Mutations at the interface between a minibinder and a bacterial globin

Target globin: MSQTLFETMGGLPVLQRVHKIFYDKVYAHAWLKQFFAGHDQKAIEDRQTSFMAEKMGGPAAYTGKDIKMVHEAMYITPELFDLRNDLLEQSLQEAGLDEALRVRWLRIDNAFRKQIVKDSVESMYDNDWKYKKPIIIPKPAESERETPADR

Starting minibinder, 94 residues: MSENEPSPEELERIEDVERKVKALFKKYGIDIEKSLLSFVVIQVSLIVDGQLETFDEFFNARANKAIKKGGEKYKKLFEEIYKVFQELIEEVQR

Co-folded model of the target and the binder:
Amino acid sequence: MSQTLFETMGGLPVLQRVHKIFYDKVYAHAWLKQFFAGHDQKAIEDRQTSFMAEKMGGPAAYTGKDIKMVHEAMYITPELFDLRNDLLEQSLQEAGLDEALRVRWLRIDNAFRKQIVKDSVESMYDNDWKYKKPIIIPKPAESERETPADR
Amino acid sequence: MSENEPSPEELERIEDVERKVKALFKKYGIDIEKSLLSFVVIQVSLIVDGQLETFDEFFNARANKAIKKGGEKYKKLFEEIYKVFQELIEEVQR
């Protein structure tokens, strides 16, 4: 019997370790953290863990909204998505996943790019929601950005 | 559940701006695009939150695209639309 990708990754302990590292980085990042203002980090970790576990053939326990709906009002540019992707790659390496597993994880994550990314300001105008407040967070000024030397 | 919902006051401002902007489109004989409401929602939200540099960036992107297609009539239209938003900015920043 073949293993699921979830089992091959090492199950919940590995997914939880990855997401702890990842969201520690996200919540410390001057730009990305602003999208999570008022949101408890552990709750976000648990939601993302259940989402990825289900996508990897593990427990079907994800109870959150559809990914497109979650990001519907967020102005997520290609630059923001790529930045998040870079932090996720770093987190996968720090969690000890080998390259083959990191590639498979990132492939799943990148499959949602088209549902999340807005390629231009005009893309916001195609949003079906009405009276939802948009979440638009401009890139912080260079002096406000977190850098390794400033930590 | 109510995360990302505009306040009742912001909703009123959106509705008021939409009416004024629709009237300007009609004034210039230009068909109203389906995306107009989204445009108004975004720009009002930026103004209410004090994100005026981003407001200008998004407004100019939309206006320049329209002017490139429609020429001087669209330029005049968007100049008047900008004045509608300028009045809101002044109101919010008082």
């Amino acid at each position: 019997m073949s293993q699921t990708l979830f089992e091959t990754m090492g199950g919940l302990p590995v997914l939880q370790r990855v997401h702890k590292i990842f969201y520690d980085k996200v919540y410390a990042h001057a730009w990305l953290k602003q999208f999570f203002a008022g949101h408890d980090q552990k709750a976000i970790e648990d939601r993302q863990t259940s989402f990825m576990a289900e996508k990897m053939g593990g427990p079907a326990a994800y109870t959150g909204k559809d990914i497109k709906m979650v990001h519907e009002a967020m102005y997520i540019t290609p630059e923001l998505f790529d930045l998040r992707n870079d932090l996720l790659e770093q987190s996968l390496q720090e969690a000890g996943l080998d390259e083959a597993l990191r590639v498979r994880w990132l492939r799943i994550d990148n499959a949602f790019r088209k549902q999340i990314v807005k390629d231009s300001v005009e893309s916001m105008y195609d949003n079906d929601w009405k009276y939802k407040k948009p979440i638009i967070i401009p890139k912080p000024a260079e002096s406000e950005r977190e850098t390794p030397a400033d930590r | 559940m109510s995360e990302n919902e505009p306040s009742p006051e912001e909703l009123e401002r959106i509705e008021d701006v939409e009416r004024k902007v629709k009237a300007l489109f009609k004034k210039y004989g230009i068909d109203i695009e389906k995306s107009l409401l989204s445009f108004v929602v975004i720009q009002v939200s930026l103004i209410v939150d004090g994100q005026l540099e981003t407001f200008d960036e998004f407004f100019n992107a939309r206006a320049n695209k329209a002017i490139k297609k429609g020429g001087e009539k669209y330029k005049k239209l968007f100049e008047e639309i900008y004045k509608v938003f300028q009045e809101l900015i002044e109101e919010v920043q008082r």

The site centered on the target's stretch from V121 to I136, where a short helical segment gives way to a loop rich in aromatics and lysines. Binder helix 2 lay against Y125, W129 and P134, helix 3 reached V121 and E122, and the N-terminal loop and helix 1 met Y131 and K133. All mutations are in the binder, and residues numbered above 100 belong to the target. Every structure and outcome here was computed, and none was measured experimentally.

The first mutant was E5Y+E15L+F58E. Binder E5 grazed Y131 and K133, E15 had no lasting contact, and F58 in helix 3 rested against target Y75, V121 and I136. Predicted binding was much weaker, with no reliable pose. Putting a carboxylate into that hydrophobic patch was the likeliest cause, though it was not tested alone.

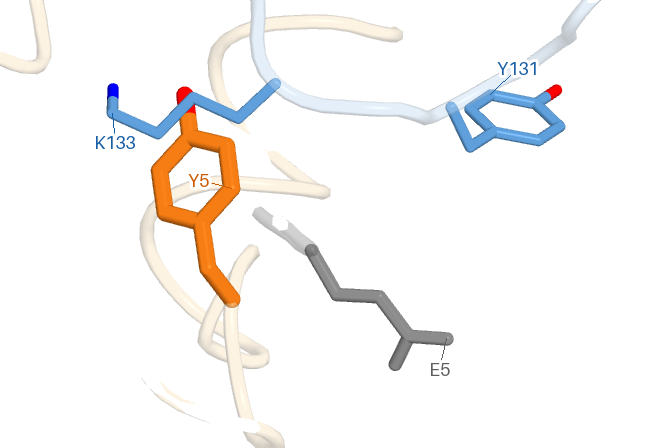
E5Y overlaid on the parent's pose near Y131 and K133, with the old side chain gray, the new one orange and target residues blue. In every panel, a dashed line is a polar contact in that particular model; some don't hold up in repeat predictions, and the text doesn't count them.

In E3I+N4D+E10D, E3 had hydrogen-bonded to target H39, N4 had paired with the K133 backbone and touched I135, and E10 had formed a salt bridge with K133. The mutant was inferior by the score. I3 moved to K132, D4 kept only the backbone bond, and binder S45 lost its hydrogen bond to K133. D10 made no stable contact, probably because aspartate reaches less far than glutamate.

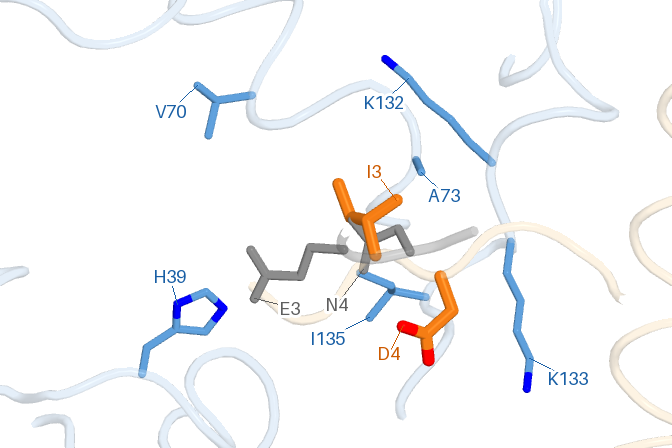
N4D and E3I with target H39, K132, K133 and I135.

I14L+L37Q+I42V changed I14, which had no regular partner, and two helix 2 residues: L37 lay against K130, and I42 against M124, Y125 and P134. Predicted binding became far weaker, and the model could not place the binder with confidence. A smaller side chain at 42 and a polar one at 37 may both have thinned the hydrophobic face.

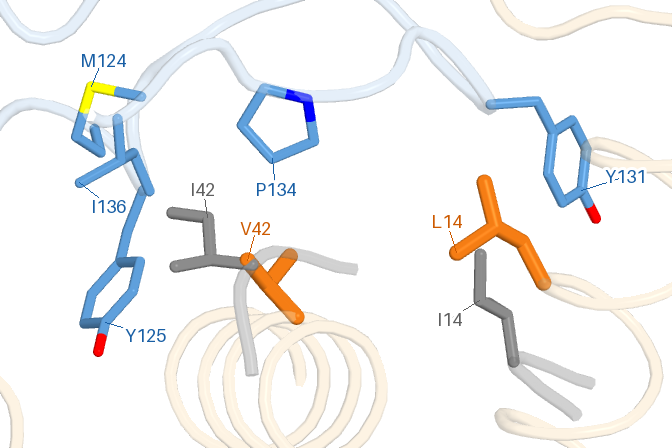
I42V and I14L overlaid on the parent's pose, with target M124, Y125, Y131 and P134.

Next came E10W+S35L+V41L. E10 paired with K133, S35 touched Y125, and V41 sat against W129 and P134. Predicted binding was weaker. L35 added D126 and L41 added Y131, but W10 could only lean on K133, and the hydrogen bonds from binder N4 and S45 to that lysine disappeared. The extra packing apparently did not repay the polar losses.

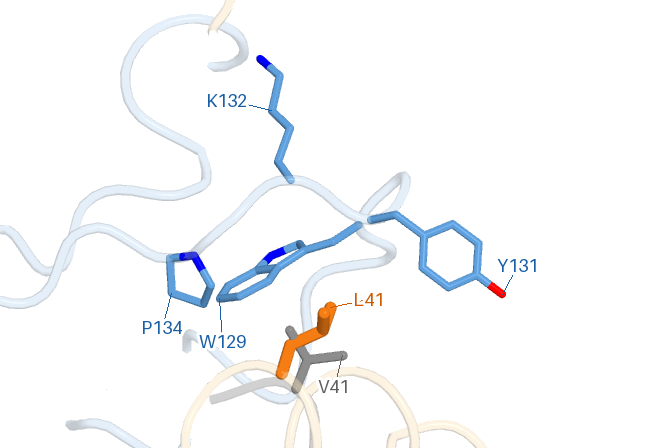
V41L among target W129, Y131, K132 and P134.

E15R+L46A+D49H combined a change at the noncontacting E15 with two in helix 2, where L46 covered I136 and D49 formed a salt bridge with K133. By the score it was far inferior, and no dependable pose emerged. Alanine would leave I136 less covered, and a largely neutral histidine would be a poor partner for lysine.

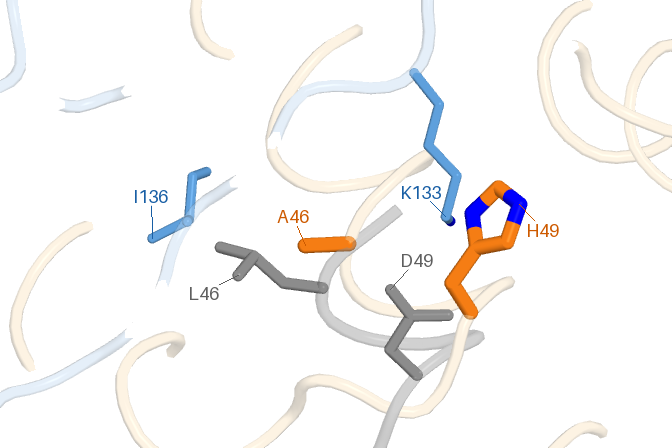
D49H and L46A overlaid on the parent's pose beside target K133 and I136.

In E3D+S45T+K65E, E3 had bonded to target H39, S45 had bonded to K133 while touching P134, and binder K65 had rested against E122. The mutant had weaker predicted binding. D3 and E65 lost their partners, T45 kept only P134, and binder I42 came away from M124 and P134. Threonine's extra methyl may have crowded the helix, and glutamate at 65 would face a like charge.

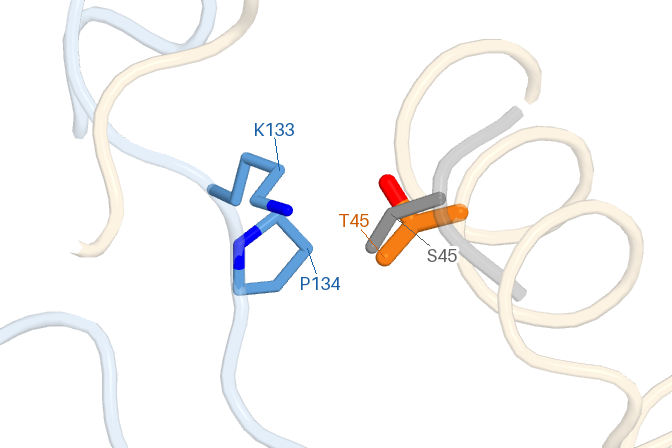
S45T beside target K133 and P134.

E5D+P6L+F39L altered E5, at the fringe of Y131 and K133, P6, which lay against both, and F39, which rested on Y125. Predicted binding was stronger, and this became the parent sequence. L6 spanned Y131, K132 and K133, L39 stayed on Y125, and D5 remained marginal. Binder L37 gained Y131, Q43 hydrogen-bonded to Y125, and the E3 backbone bonded to target H39. Leucine at 6 plausibly covered the aromatic ring and lysine stems better than proline.

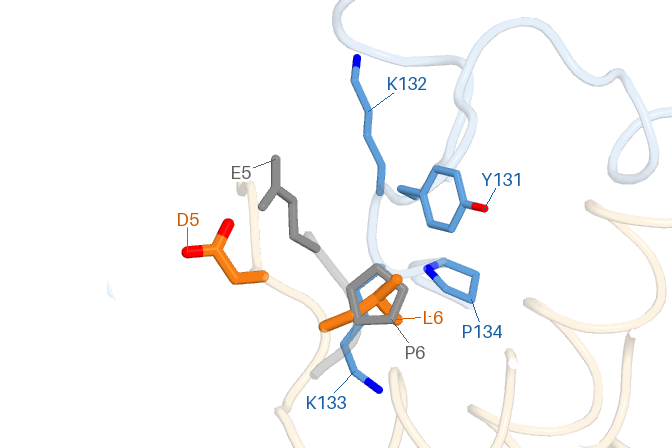
P6L and E5D against target Y131, K132, K133 and P134.

D5E+L39F+Q43N restored two original residues and shortened Q43. In the parent, D5 skimmed K133, L39 touched Y125, and Q43 hydrogen-bonded to it. This mutant was superior by the score and became the parent sequence, carrying L6 and N43 forward. All three positions kept their partners, binder R62 gained a salt bridge with E122, and E3 traded its backbone bond to target H39 for packing. The shorter amide may have held Y125 with less flexibility, but the reversions could also have contributed.

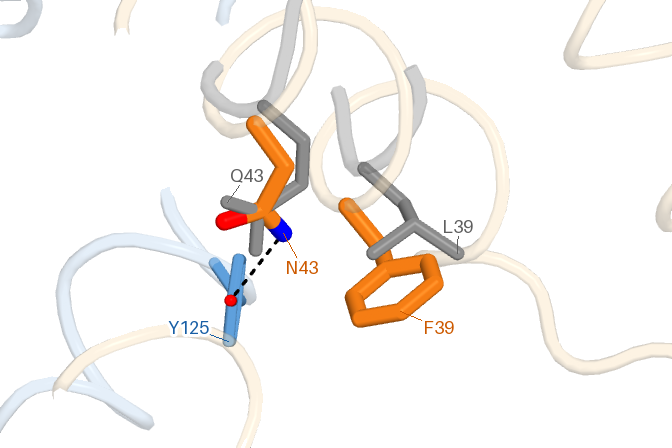
L39F and Q43N beside target Y125.

F39I+F58Y+K65N followed. Binder F39 lay on Y125, and K65 now formed a salt bridge with E122. F58 contacted target Y75, V121, M124, Y125 and I136, with its backbone bonded to Y125. Predicted binding was much weaker, without a trustworthy pose. A hydroxyl may be hard to accommodate in the patch around F58, and asparagine could not supply the charge at 65.

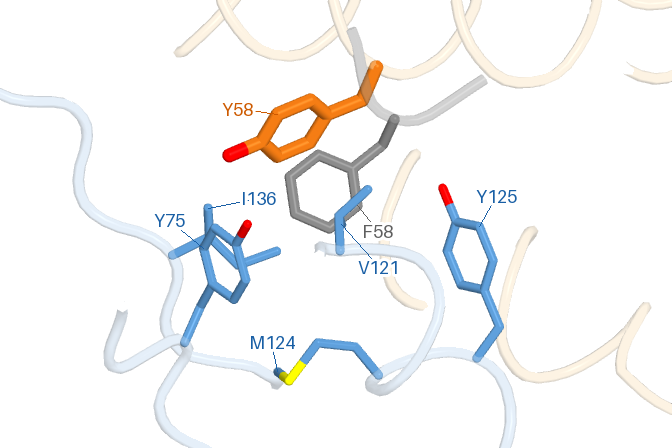
F58Y with target Y75, V121, M124, Y125 and I136.

In N4D+F39W+R62Q, N4 had touched K133, F39 had touched Y125, and R62 had lain along Y125 while pairing with E122 and D126. The result was far inferior by the score. D4 made a backbone bond with K133 and W39 stayed on Y125, but Q62 only brushed E122 and Y125. Binder N43 and S45 lost their hydrogen bonds. Removing the positive charge beside the target's acidic residues probably mattered.

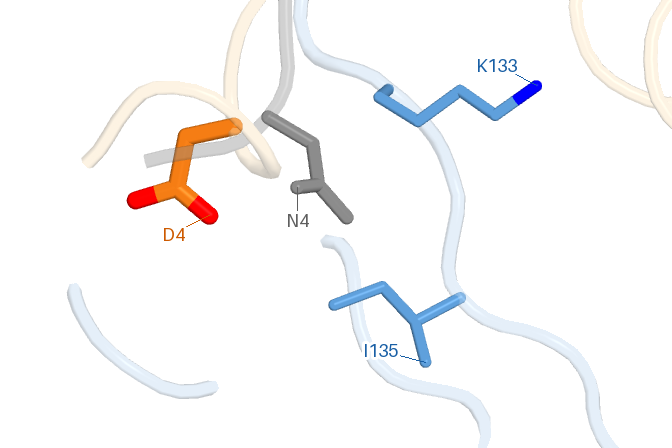
N4D near target K133 and I135.

L6F+L37M+R62L replaced L6, which covered Y131 through K133, L37, which touched Y131, and the arginine bridging E122 and D126. Predicted binding came out weaker. F6 kept the same partners, M37 had none, and L62 retained only Y125. The binder's K65 salt bridge and S45 hydrogen bond also went. Leucine could evidently mimic the stem of arginine but not its charged tip.

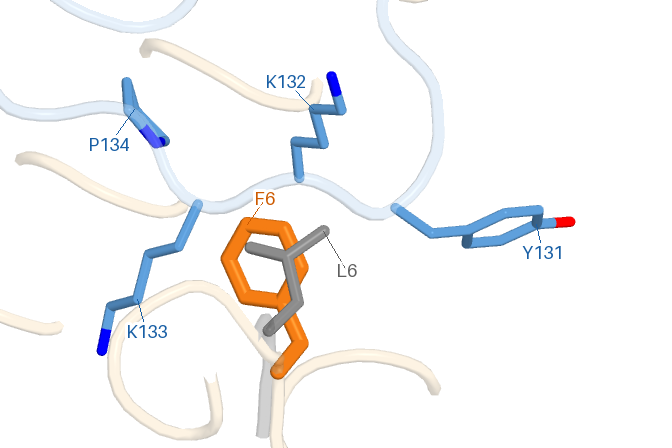
L6F against target Y131, K132, K133 and P134.

For M1L+I14M+L37Y, the parent's M1 lay against target F36 and M74, I14 grazed Y131, and L37 rested on it. The score marked this mutant as inferior. L1 shifted to target H39, M14 lost contact, and Y37 moved to W129 and K130. Binder N4 and L6 gained bonds to the target backbone, while S45 lost its bond to K133. The larger ring at 37 may have disturbed the fit along this loop.

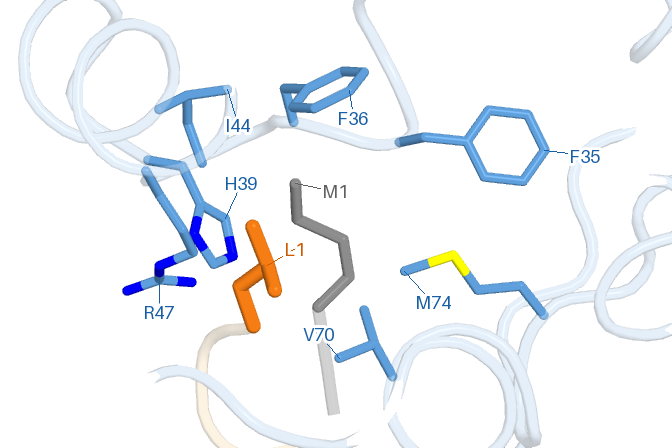
M1L near target F36, H39 and M74.

E10D+S38T+F58Y changed the E10 salt bridge to K133, the buried ring of F58, and S38, which bonded to the Y125 backbone and nestled against Y125 and W129. Conservative as these mutations were, predicted binding was far weaker and the pose was uncertain. Both mutants containing F58Y failed to settle, which casts suspicion on the hydroxyl, although threonine could also have crowded position 38.

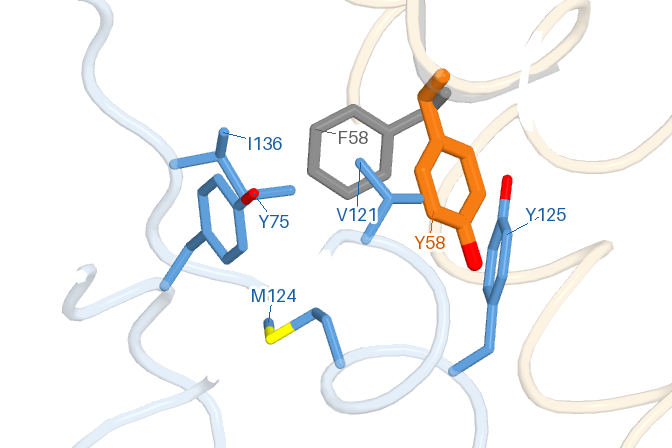
F58Y overlaid on the parent's pose, with target Y75, V121, M124, Y125 and I136.

In E3K+I42L+K65E, E3 had touched target H39, I42 had fitted among M124, Y125, W129 and P134, and binder K65 had paired with E122. Predicted binding was much weaker. K3 spread over target A37, G38 and H39, L42 exchanged P134 for I136, and E65 touched E122 without a salt bridge. Binder N43 and F58 both lost contacts with Y125. Altered branching at 42 and charge repulsion at 65 were both plausible causes.

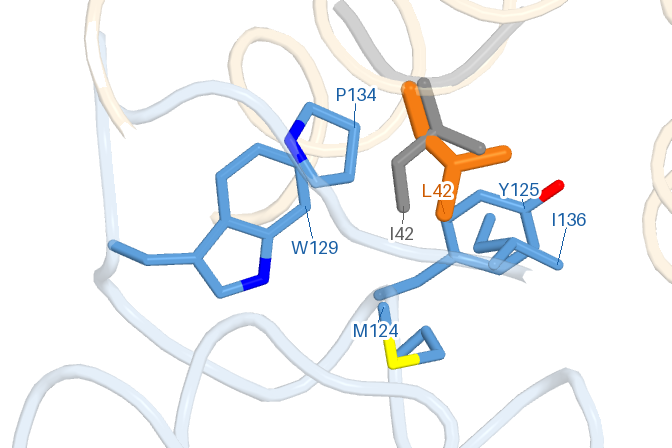
I42L among target M124, Y125, W129, P134 and I136.

L37Y+F39M+L46M varied the helix 2 residues resting on Y131, Y125 and I136, respectively. It proved far inferior by the score. Y37 moved to W129 and both methionines kept their partners, yet binder S45 and D49 lost their hold on K133, and F58 left M124. Binder N4 and L6 again gained backbone bonds. Helix 2 may have shifted enough to spoil its polar contacts.

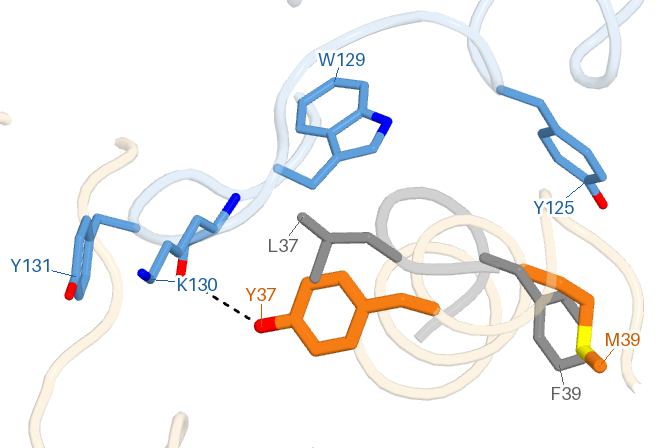
L37Y and F39M with target Y125, W129, K130 and Y131.

E3P+I14M+Q51K involved E3 on target H39, I14 at the edge of Y131, and Q51, a loop residue bonded to the I136 backbone. The mutant had much weaker predicted binding. K51 kept that bond and added P138, while P3 and M14 only skimmed K133 and K130. Binder L37 left Y131, and the N43 and S45 hydrogen bonds broke, though S38 gained one to the N127 backbone. The local changes did not readily explain these wider losses.

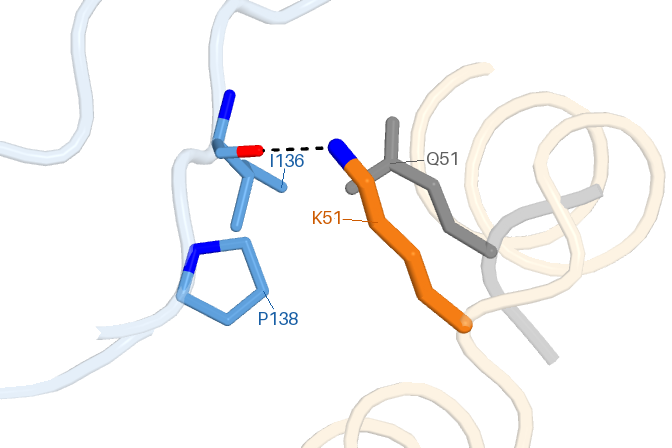
Q51K beside target I136 and P138.

In E18L+E57A+R62K, E18 and E57 had only grazed Y131 and V121, whereas R62 had engaged E122, Y125 and D126. Predicted binding was weaker. L18 stayed marginal, A57 lost contact, and K62 lay on Y125 without either salt bridge. Binder K65 also lost its bridge, although E15 gained a hydrogen bond to Y131. Charge alone seemed insufficient at 62, where arginine's broad guanidinium can span neighboring carboxylates.

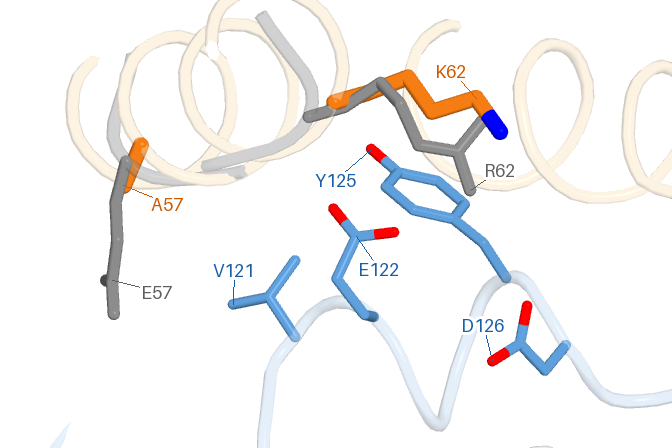
R62K and E57A with target V121, E122, Y125 and D126.

L11F+L37V+I42F changed L11 and L37, both against Y131, and I42 at the center of the interface. By the score this mutant was far inferior, and it found no convincing pose. Phenylalanine may have overfilled the space at 42. Since mutants with valine or leucine there also fared poorly, shape may matter as much as size, although none isolated this position.

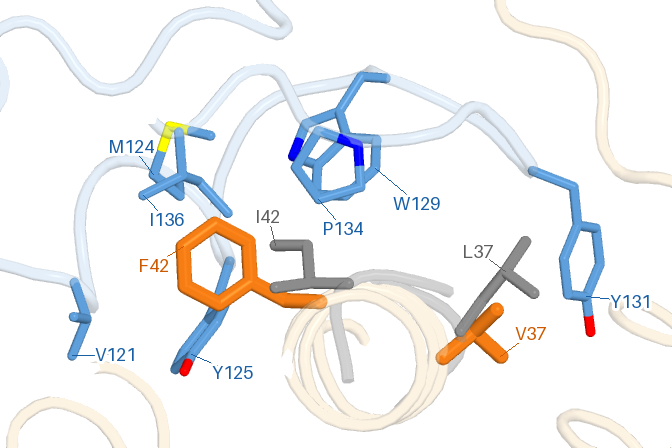
I42F and L37V overlaid on the parent's pose, with target M124, Y125, W129, Y131 and P134.

The best design overall came from D5E+L39F+Q43N and differed from the start only by P6L+Q43N. Its predicted binding was much stronger than that of the starting minibinder, and its interface was modelled with confidence.

Final minibinder: MSENELSPEELERIEDVERKVKALFKKYGIDIEKSLLSFVVINVSLIVDGQLETFDEFFNARANKAIKKGGEKYKKLFEEIYKVFQELIEEVQR

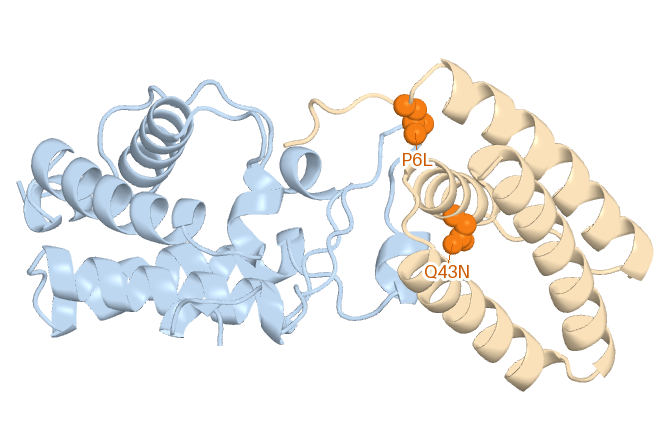
The final complex, with the target pale blue, the binder pale orange and the side chains that differ from the start as orange spheres.

For this target, the predictions favor a closely fitted hydrophobic center: binder I42 among M124, Y125, W129 and P134, F58 against target Y75, V121 and I136, and L46 on I136. They favor leucines at 6, 11 and 37 around Y131, and phenylalanine or leucine at 39 on Y125. Small polar residues suit helix 2, with S38 bonding to the Y125 backbone, N43 to Y125 and S45 to K133. Complementary charges complete the interface, with binder E10 and D49 facing K133, R62 facing E122 and D126, and K65 facing E122.

The predictions argue against polar groups at 58, reshaping I42, replacing R62, or removing or shortening the charged partners of K133 and E122. Extra peripheral contacts did not compensate when the central hydrogen bonds broke, and the bond from S45 to K133 was lost in many inferior mutants. Because every mutant combined several mutations, these preferences remain inferences about individual positions.